The binder covers one face of a short helix, and the loops flanking it, on a peptidoglycan binding-like domain-containing protein from Sulfurovum sp. bin170. This surface is mostly polar, with an exposed isoleucine lying between two aspartates.

Target sequence: MNETDFESLKLGCQGSMVLIAQKMLNSIGYQLEENGDFDIKMEQAVRDFQIDSNSLAVNGVIDSETMIAIDTAISLQKAS

Starting nanobody: QVQLVESGGGLVQAGGSLRLSCAASGFTISSGLNAWYRQAPGKEREWVAAIKSRDGTIKYADSVKGRFTISRDNAKNTVYLQMNSLKPEDTAVYYCYVRRGDYYWGQGTQVTVSA

Computed backbone of the complex, before any changes:
Amino acid sequence: MNETDFESLKLGCQGSMVLIAQKMLNSIGYQLEENGDFDIKMEQAVRDFQIDSNSLAVNGVIDSETMIAIDTAISLQKAS
Amino acid sequence: QVQLVESGGGLVQAGGSLRLSCAASGFTISSGLNAWYRQAPGKEREWVAAIKSRDGTIKYADSVKGRFTISRDNAKNTVYLQMNSLKPEDTAVYYCYVRRGDYYWGQGTQVTVSA
């Protein structure tokens, strides 16, 4: 399921990309289980991150724009 | 022990106003993300408005911009949603949400907007 440039991650998805996203969100404070399962708790953490952004749609789906924003947030945290 | 309790819902005619309240107990809301969500019958819960955790600025869903106002009274440990110019499409159960490390949902309050 890689239709464009980045396979969106959403509720019900499983695998290594979900695990990577969980680790990334945890590095900026979201306290998810790192189990590779995109569950309701992870969906809400993604919505919370999207709310705190300036321009992301708030839908609980990690699309390419959301993944880029998470990566940027991690980089900014490390630069400070 | 931790509780969020919404109030202020009800029946109102289109064009009318309601003010929702979300009173928190067992924790302090002032440093967290505070949001309102709503869920219409047969639809998924959708985000409406938030006070961001990072800097306290406010964000609205496009569908409510200019009509709804979120606010927080730290002394009363309460978040509000002022809803003006209500439309039948605003009919939903409205949920208070707080994230401060852990996250918490309220029980919901029904808002019904009649034509």
């Amino acid at each position: 399921m890689n239709e464009t440039d980045f396979e969106s991650l959403k509720l019900g998805c499983q695998g290594s990309m979900v695990l990577i996203a969980q680790k990334m969100l945890n590095s900026i404070g979201y306290q998810l289980e790192e189990n590779g399962d995109f569950d309701i708790k992870m969906e809400q953490a993604v919505r919370d991150f999207q709310i705190d952004s300036n321009s992301l749609a708030v839908n609980g789906v990690i699309d390419s724009e959301t993944m880029i924003a998470i990566d940027t947030a991690i980089s900014l945290q490390k630069a400070s | 022990q931790v509780q969020l309790v919404e109030s202020g819902g009800g029946l109102v005619q289109a064009g009318g106003s309601l003010r929702l309240s979300c009173a928190a107990s067992g924790f302090t809301i002032s440093s967290g993300l505070n949001a309102w969500y709503r869920q219409a019958p047969g639809k998924e819960r959708e985000w409406v408005a938030a006070i961001k955790s990072r800097d306290g600025t406010i964000k609205y869903a496009d569908s409510v911009k200019g009509r709804f106002t979120i606010s927080r009274d730290n002394a009363k440990n309460t978040v509000y949603l002022q809803m003006n110019s209500l439309k039948p499409e605003d009919t939903a159960v409205y949920y208070c949400y707080v994230r401060r490390g852990d996250y918490y949902w309220g029980q919901g309050t029904q808002v019904t907007v009649s034509a």

Numbering runs sequentially along each chain and follows no antibody scheme. The structures were modeled, so every effect on binding is a prediction, not a measurement.

At the start, the nanobody's CDR3 lay against target Y30 and the helix from K41 to D48, while CDR2 held the helix's end around D52. Between them, binder L33, W47 and A50 surrounded target I51. This nanobody was the first working design.

## Variant 1: all three CDRs

N34G+K52R+I58L+R99Y, compared with the working design, produced much looser predicted binding. Binder K52 had packed against target D52 and hydrogen-bonded to the following loop, and R99 had formed a salt bridge with target D48, whereas N34 and I58 had no steady contact. The variant could not be placed reliably on the target, and no single mutation could be blamed.

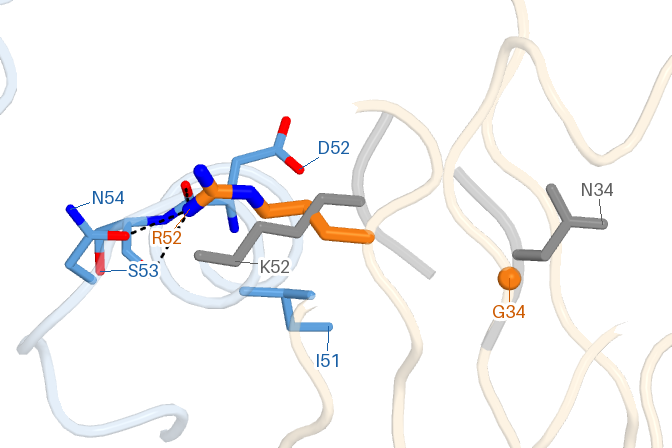
K52R and N34G with target I51, D52, S53 and N54; old side chains are gray, new ones orange and target residues blue. In every panel, a dashed line is a polar contact in that particular model; the discussion ignores those that don't recur across predictions.

## Variant 2: isoleucine at 97

What Y97I did, basically, was sharply reduce predicted binding. This CDR3 tyrosine had both packed against and hydrogen-bonded to target Q44 and D48, and without it no convincing complex emerged. Isoleucine is shorter and has no hydroxyl, so it probably could not serve those polar partners.

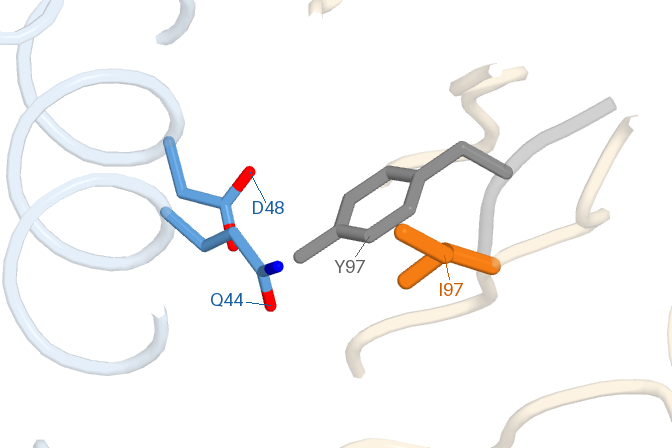
Y97I beside target Q44 and D48.

## Variant 3: histidine at 103

Y103H in CDR3 gave what was predicted to be a poorer binder than the working design. Histidine still rested against target K41, but over in CDR2, K59 lost its packing with target I51 and its bond to the L56 backbone. The local contacts did not explain that distant change.

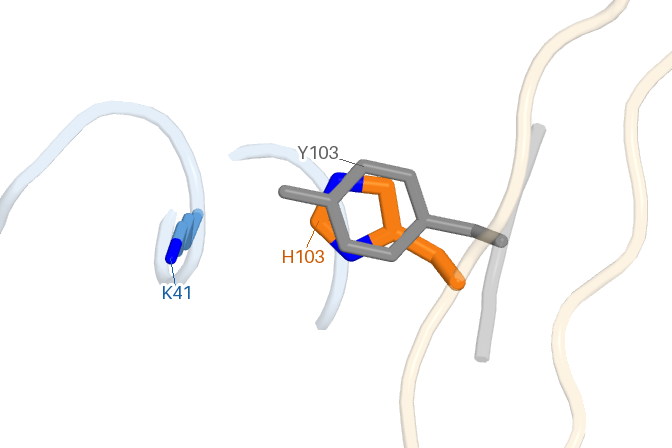
Y103H beside target K41.

## Variant 4: asparagine at 101

With G101N, the modeled binder performed like the working design. Glycine in the CDR3 turn had grazed target Q31, and asparagine only brushed G29 and Q31, apparently too lightly to matter. Glycine was kept.

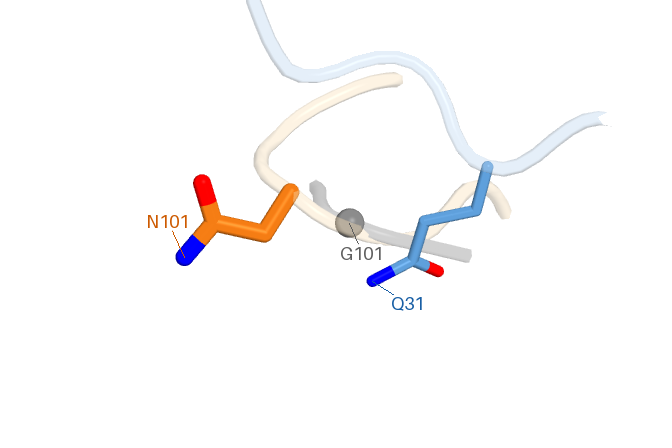
G101N near target Q31.

## Variant 5: serine at 54

R54S produced roughly equivalent predicted binding. The CDR2 arginine had made glancing contact with target D52, whereas serine hydrogen-bonded to its backbone. An exposed hydrogen bond competes with water, which may be why it brought no clear gain. Arginine stayed.

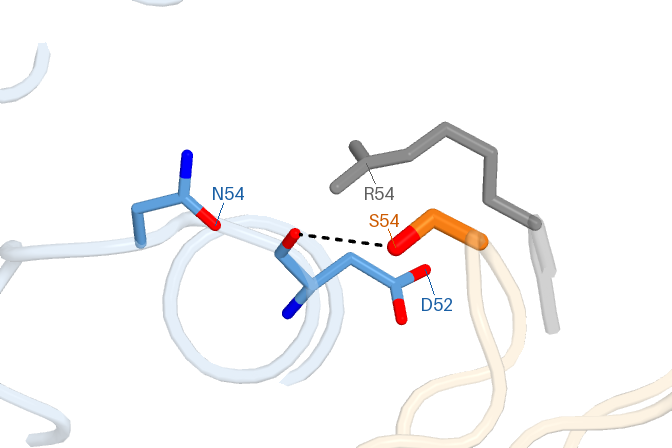
R54S with target D52 and N54.

## Variant 6: positions 33, 52, 53 and 99

L33R+K52H+S53N+R99H greatly reduced predicted binding. In CDR1, L33 had lain against target D48 and I51, while binder S53 had held target D52 through both backbone and side chain. Putting a charge beside the isoleucine, while also replacing polar contacts in CDR2 and CDR3, may have been too much at once; no dependable pose remained.

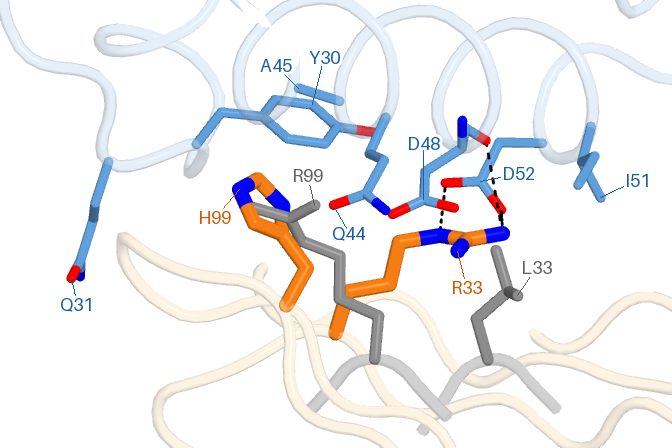
R99H and L33R with target Y30, D48, I51 and their neighbors.

## Variant 7: tyrosine at 99

R99Y alone was predicted to make a far poorer binder. Arginine had packed against target Y30, A45 and D48, bonded to the Y30 backbone and paired with the charge of D48. The tyrosine variant had no reliable placement, suggesting that the interface, as it then stood, depended on those interactions.

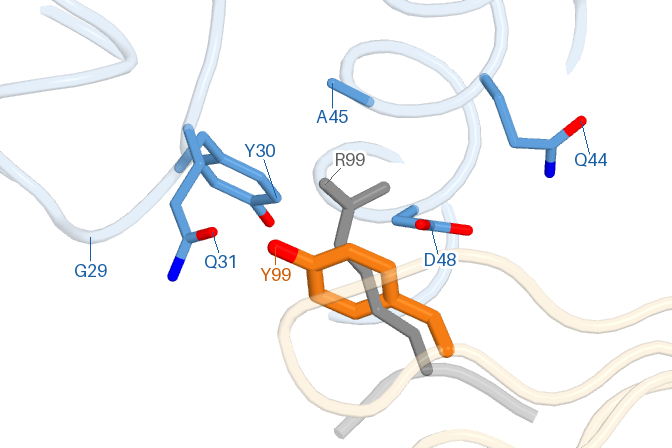
R99Y among target residues including Y30, A45 and D48.

## Variant 8: positions 52, 59, 102 and 103

With K52R+K59S+D102S+Y103I, the modeled binder badly underperformed the working design. Binder K59 had reached the target backbone at Q50, S53 and L56, a span serine is unlikely to cover, while D102 had only skimmed target Q31. Losing that lysine was a plausible cost, but the pose was uncertain and the mutations inseparable.

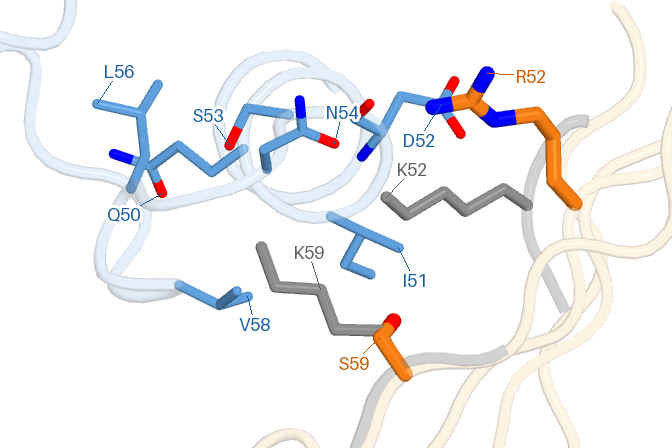
K52R and K59S, laid onto the earlier design's pose, with target Q50 to N54, L56 and V58.

## Variant 9: phenylalanine at 99

R99F produced much looser predicted binding than the working design, with no trustworthy pose. Phenylalanine can supply neither the salt bridge to target D48 nor the hydrogen bond to Y30. In this background, an aromatic ring alone apparently could not compensate.

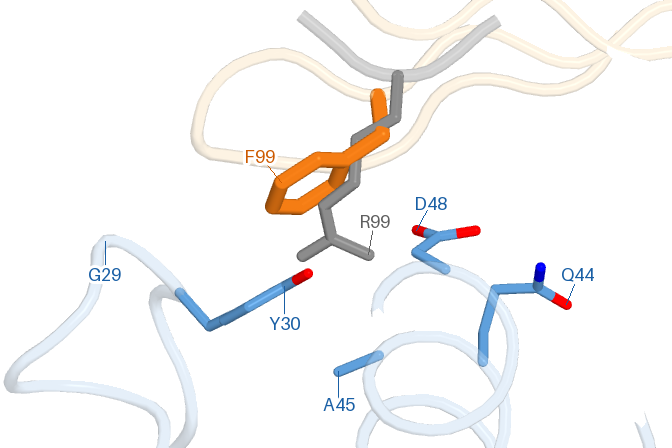
R99F with target G29, Y30, Q44, A45 and D48.

## Variant 10: positions 54, 59, 97 and 101

What R54M+K59R+Y97I+G101R did was cut predicted binding severely. Binder R54 and G101 had been peripheral, but K59 and Y97 had both hydrogen-bonded to the target. Y97I had already unsettled the complex by itself and could account for the same result here, so K59R could not be judged.

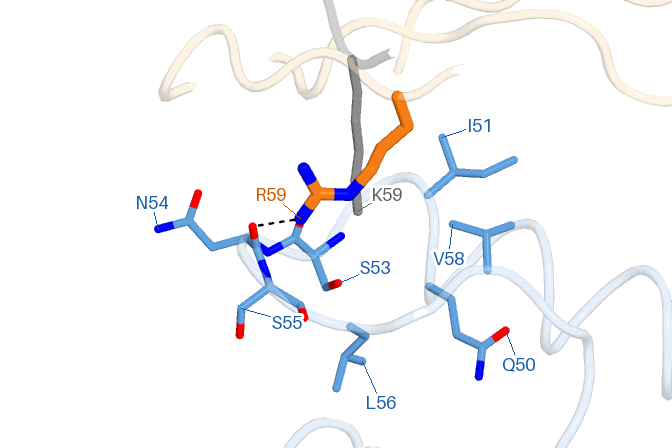
K59R with target Q50, I51, S53, L56 and nearby loop residues.

## Variant 11: positions 52, 53, 59 and 97

K52H+S53N+K59M+Y97N made a much poorer binder in the prediction. The original residues had hydrogen-bonded along the target from Q44 to L56. Methionine lacks lysine's amine and asparagine lacks tyrosine's reach, so much of that network was probably lost, though the model was too uncertain to show new contacts.

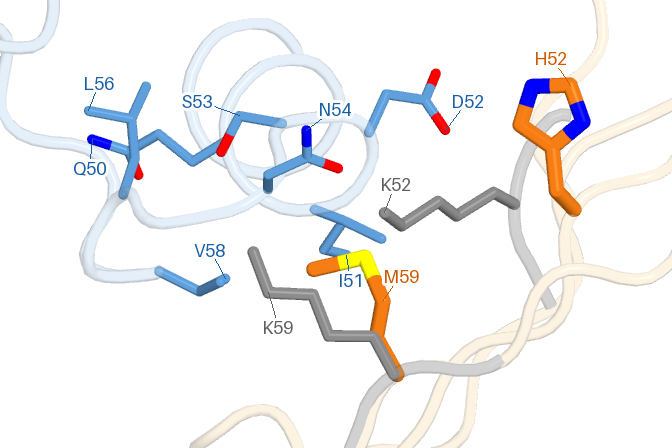
K59M and K52H, laid onto the earlier design's pose, with target Q50 to N54, L56 and V58.

## Variant 12: positions 33, 97, 99 and 101

Carrying L33R+Y97R+R99L+G101L, the binder fell far below the working design in computed binding. Binder L33, Y97 and R99 had all touched target D48. The new arginines might seem suited to that aspartate, but no clear binding mode appeared, suggesting that nearby positive charge could not substitute for fit.

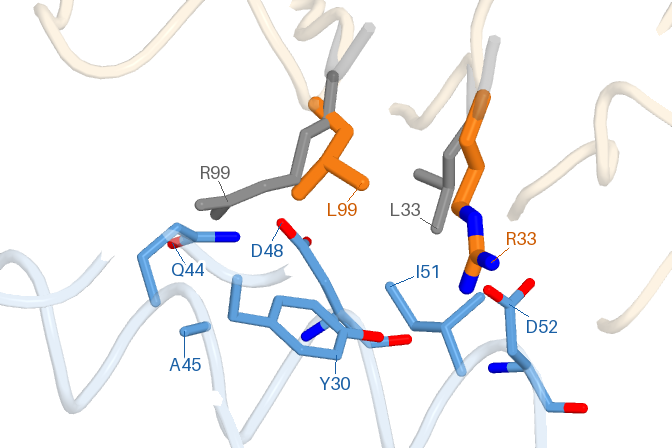
L33R and R99L, laid onto the earlier design's pose, with target residues including Y30, D48 and I51.

## Variant 13: asparagine at 52

K52N, compared with the working design, produced tighter predicted binding. Lysine had packed against target D52 and hydrogen-bonded to N54 and the S53 backbone. Asparagine gave up those bonds and sat against both I51 and D52. A compact, neutral side chain may fit the helix end better than a long, flexible one that is costly to immobilize. K52N entered the working design.

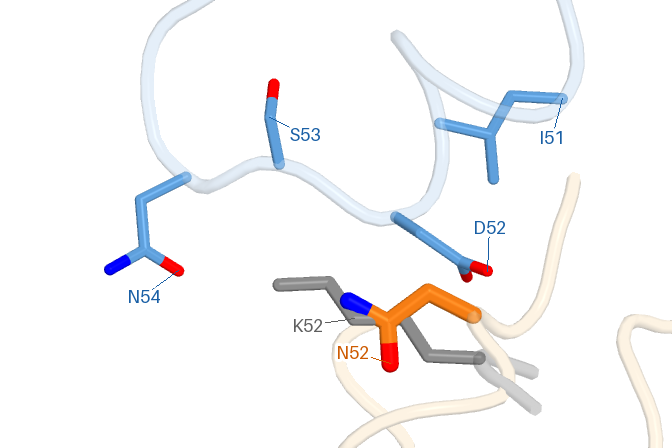
K52N with target I51, D52, S53 and N54.

## Variant 14: methionine at 103

Y103M basically left predicted binding as it was. In the new working design the tyrosine only grazed target K41, whereas methionine packed against K41 and Q44. The extra contact gave no clear advantage, and the mutation was set aside.

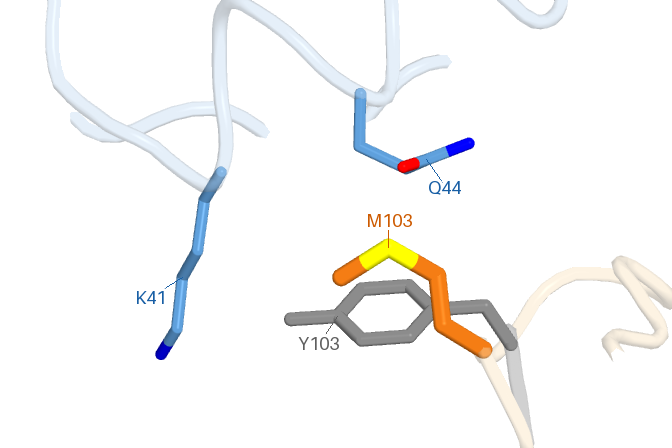
Y103M beside target K41 and Q44.

## Variant 15: positions 50, 54, 59 and 101

A50I+R54S+K59F+G101Q was predicted to be a far poorer binder than the working design, and it had no well-defined pose. Binder A50 had sat against target I51, where isoleucine could crowd the interface, and phenylalanine could not replace the bonds from K59 to the target's Q50 and S53 backbone. Either seemed a likelier cause than the peripheral changes at 54 and 101.

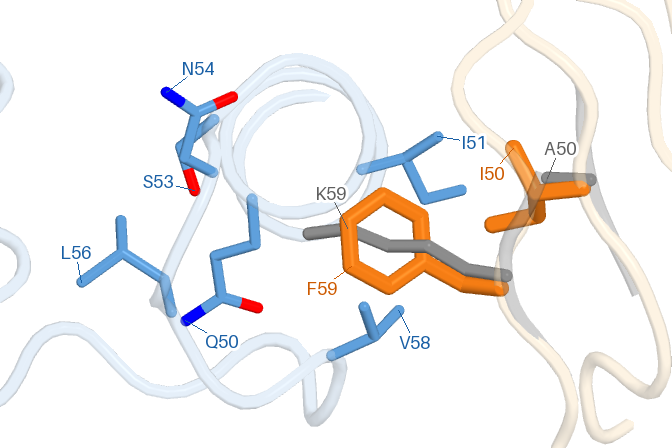
K59F and A50I, laid onto the earlier design's pose, with target residues including Q50, I51 and S53.

## Variant 16: positions 31, 32, 99 and 103

With S31N+G32A+R99Y+Y103M, the modeled binder outperformed the working design, and all four mutations were carried forward. Y99 kept arginine's packing against target Y30 and D48, without the salt bridge. M103 lay across target K41, Q44 and A45, and framework W105 gained contact with Q44. Neither CDR1 position touched the target steadily, before or after.

Singly, R99Y had been very damaging in the starting design, and Y103M had been neutral. Perhaps flexible methionine made room for the new ring, or the CDR1 mutations or the earlier K52N altered how the loops sat. No variant separated these possibilities.

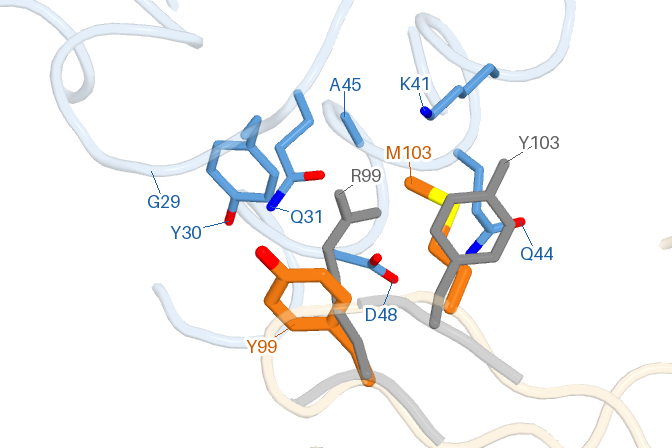
R99Y and Y103M with target residues including Y30, K41, Q44, A45 and D48.

## Variant 17: positions 33, 50, 97 and 99

L33A+A50L+Y97W+Y99S produced much looser predicted binding than the updated working design. It shrank binder residues 33 and 99 and enlarged 50 and 97, all of which had packed around target D48 or I51. A mixture of gaps and clashes could explain why the nanobody found no convincing seat.

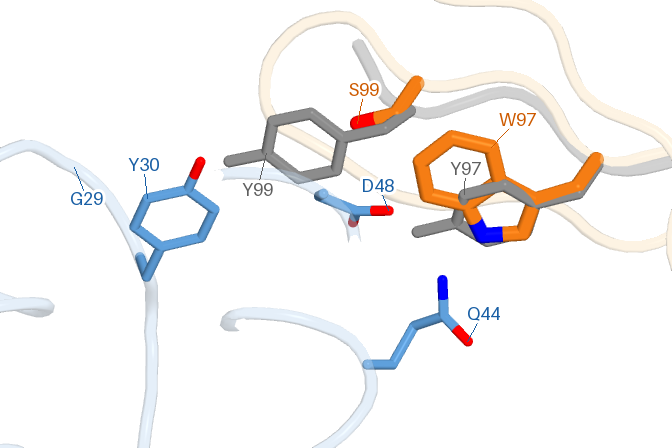
Y97W and Y99S, laid onto the earlier design's pose, with target G29, Y30, Q44 and D48.

## Variant 18: positions 33, 50, 97 and 103

The effect of L33I+A50V+Y97M+M103I was a steep drop in predicted binding. The replacements were all hydrophobic, but beta-branched side chains may have fitted poorly against target I51 and K41, and methionine lacked the hydroxyl that bonded Y97 to target D48. Without a reliable complex, these remained guesses.

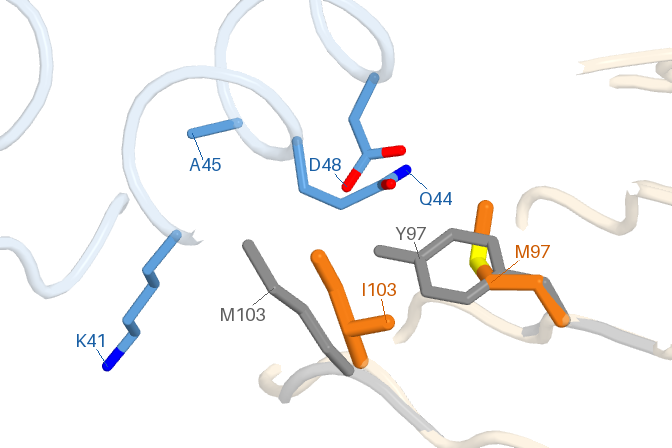
M103I and Y97M, laid onto the earlier design's pose, with target K41, Q44, A45 and D48.

## Variant 19: positions 33, 53, 54 and 97

L33I+S53H+R54L+Y97M was expected to bind far more poorly than the working design. Binder S53 and, by now, R54 had hydrogen-bonded to target D52, while L33 and Y97 had flanked target D48. Disturbing the partners of both aspartates may be why the pose became indeterminate.

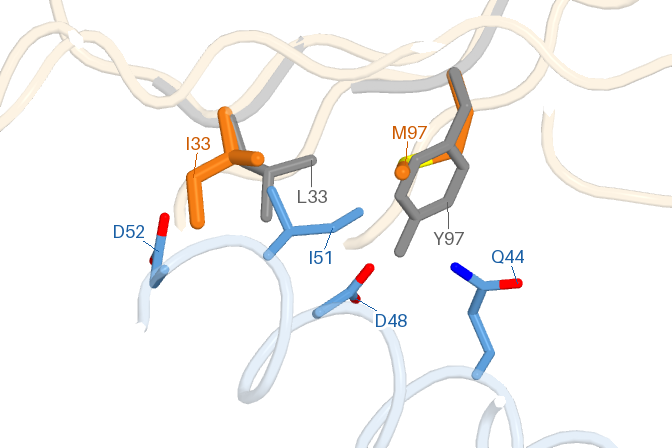
L33I and Y97M, laid onto the earlier design's pose, with target Q44, D48, I51 and D52.

## What this target wants

The best design was variant 16, carrying S31N+G32A+K52N+R99Y+Y103M relative to the start. It was predicted to bind far better than the starting nanobody, with moderate confidence in the modeled interface.

Final sequence: QVQLVESGGGLVQAGGSLRLSCAASGFTISNALNAWYRQAPGKEREWVAAINSRDGTIKYADSVKGRFTISRDNAKNTVYLQMNSLKPEDTAVYYCYVYRGDMYWGQGTQVTVSA

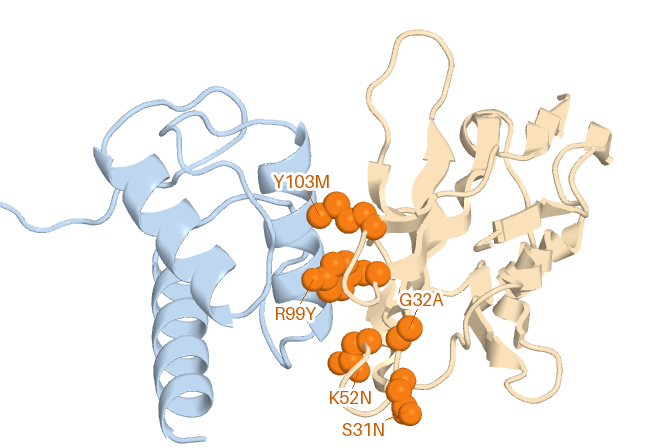
The final complex, with the target pale blue, the binder pale orange and side chains that differ from the start as orange spheres.

The predictions favored close nonpolar packing around target I51, supplied by binder L33 and a small A50, with framework W47 against target V58. Along the helix they favored tyrosine at binder position 97, which packed against target Q44 and D48 and hydrogen-bonded to D48. Framework Y37, never varied, bonded to target Q44 and R47.

At the helix end, the preferred binder had a compact asparagine at 52, a serine at 53 bonding to target D52, and a lysine at 59 reaching the target backbone. Apart from K52N, changes at 33, 50, 52, 53 and 59 came only in combinations, so the individual requirements there are less certain. Position 99 depended on context: arginine was favored originally, while tyrosine served in the company of M103 and the other retained mutations. Positions 54 and 101 each tolerated a small polar substitute.

The predictions argued against replacing Y97, putting histidine at 103, exchanging R99 for an aromatic residue in isolation, or reshaping several partners of target D48 and I51 at once.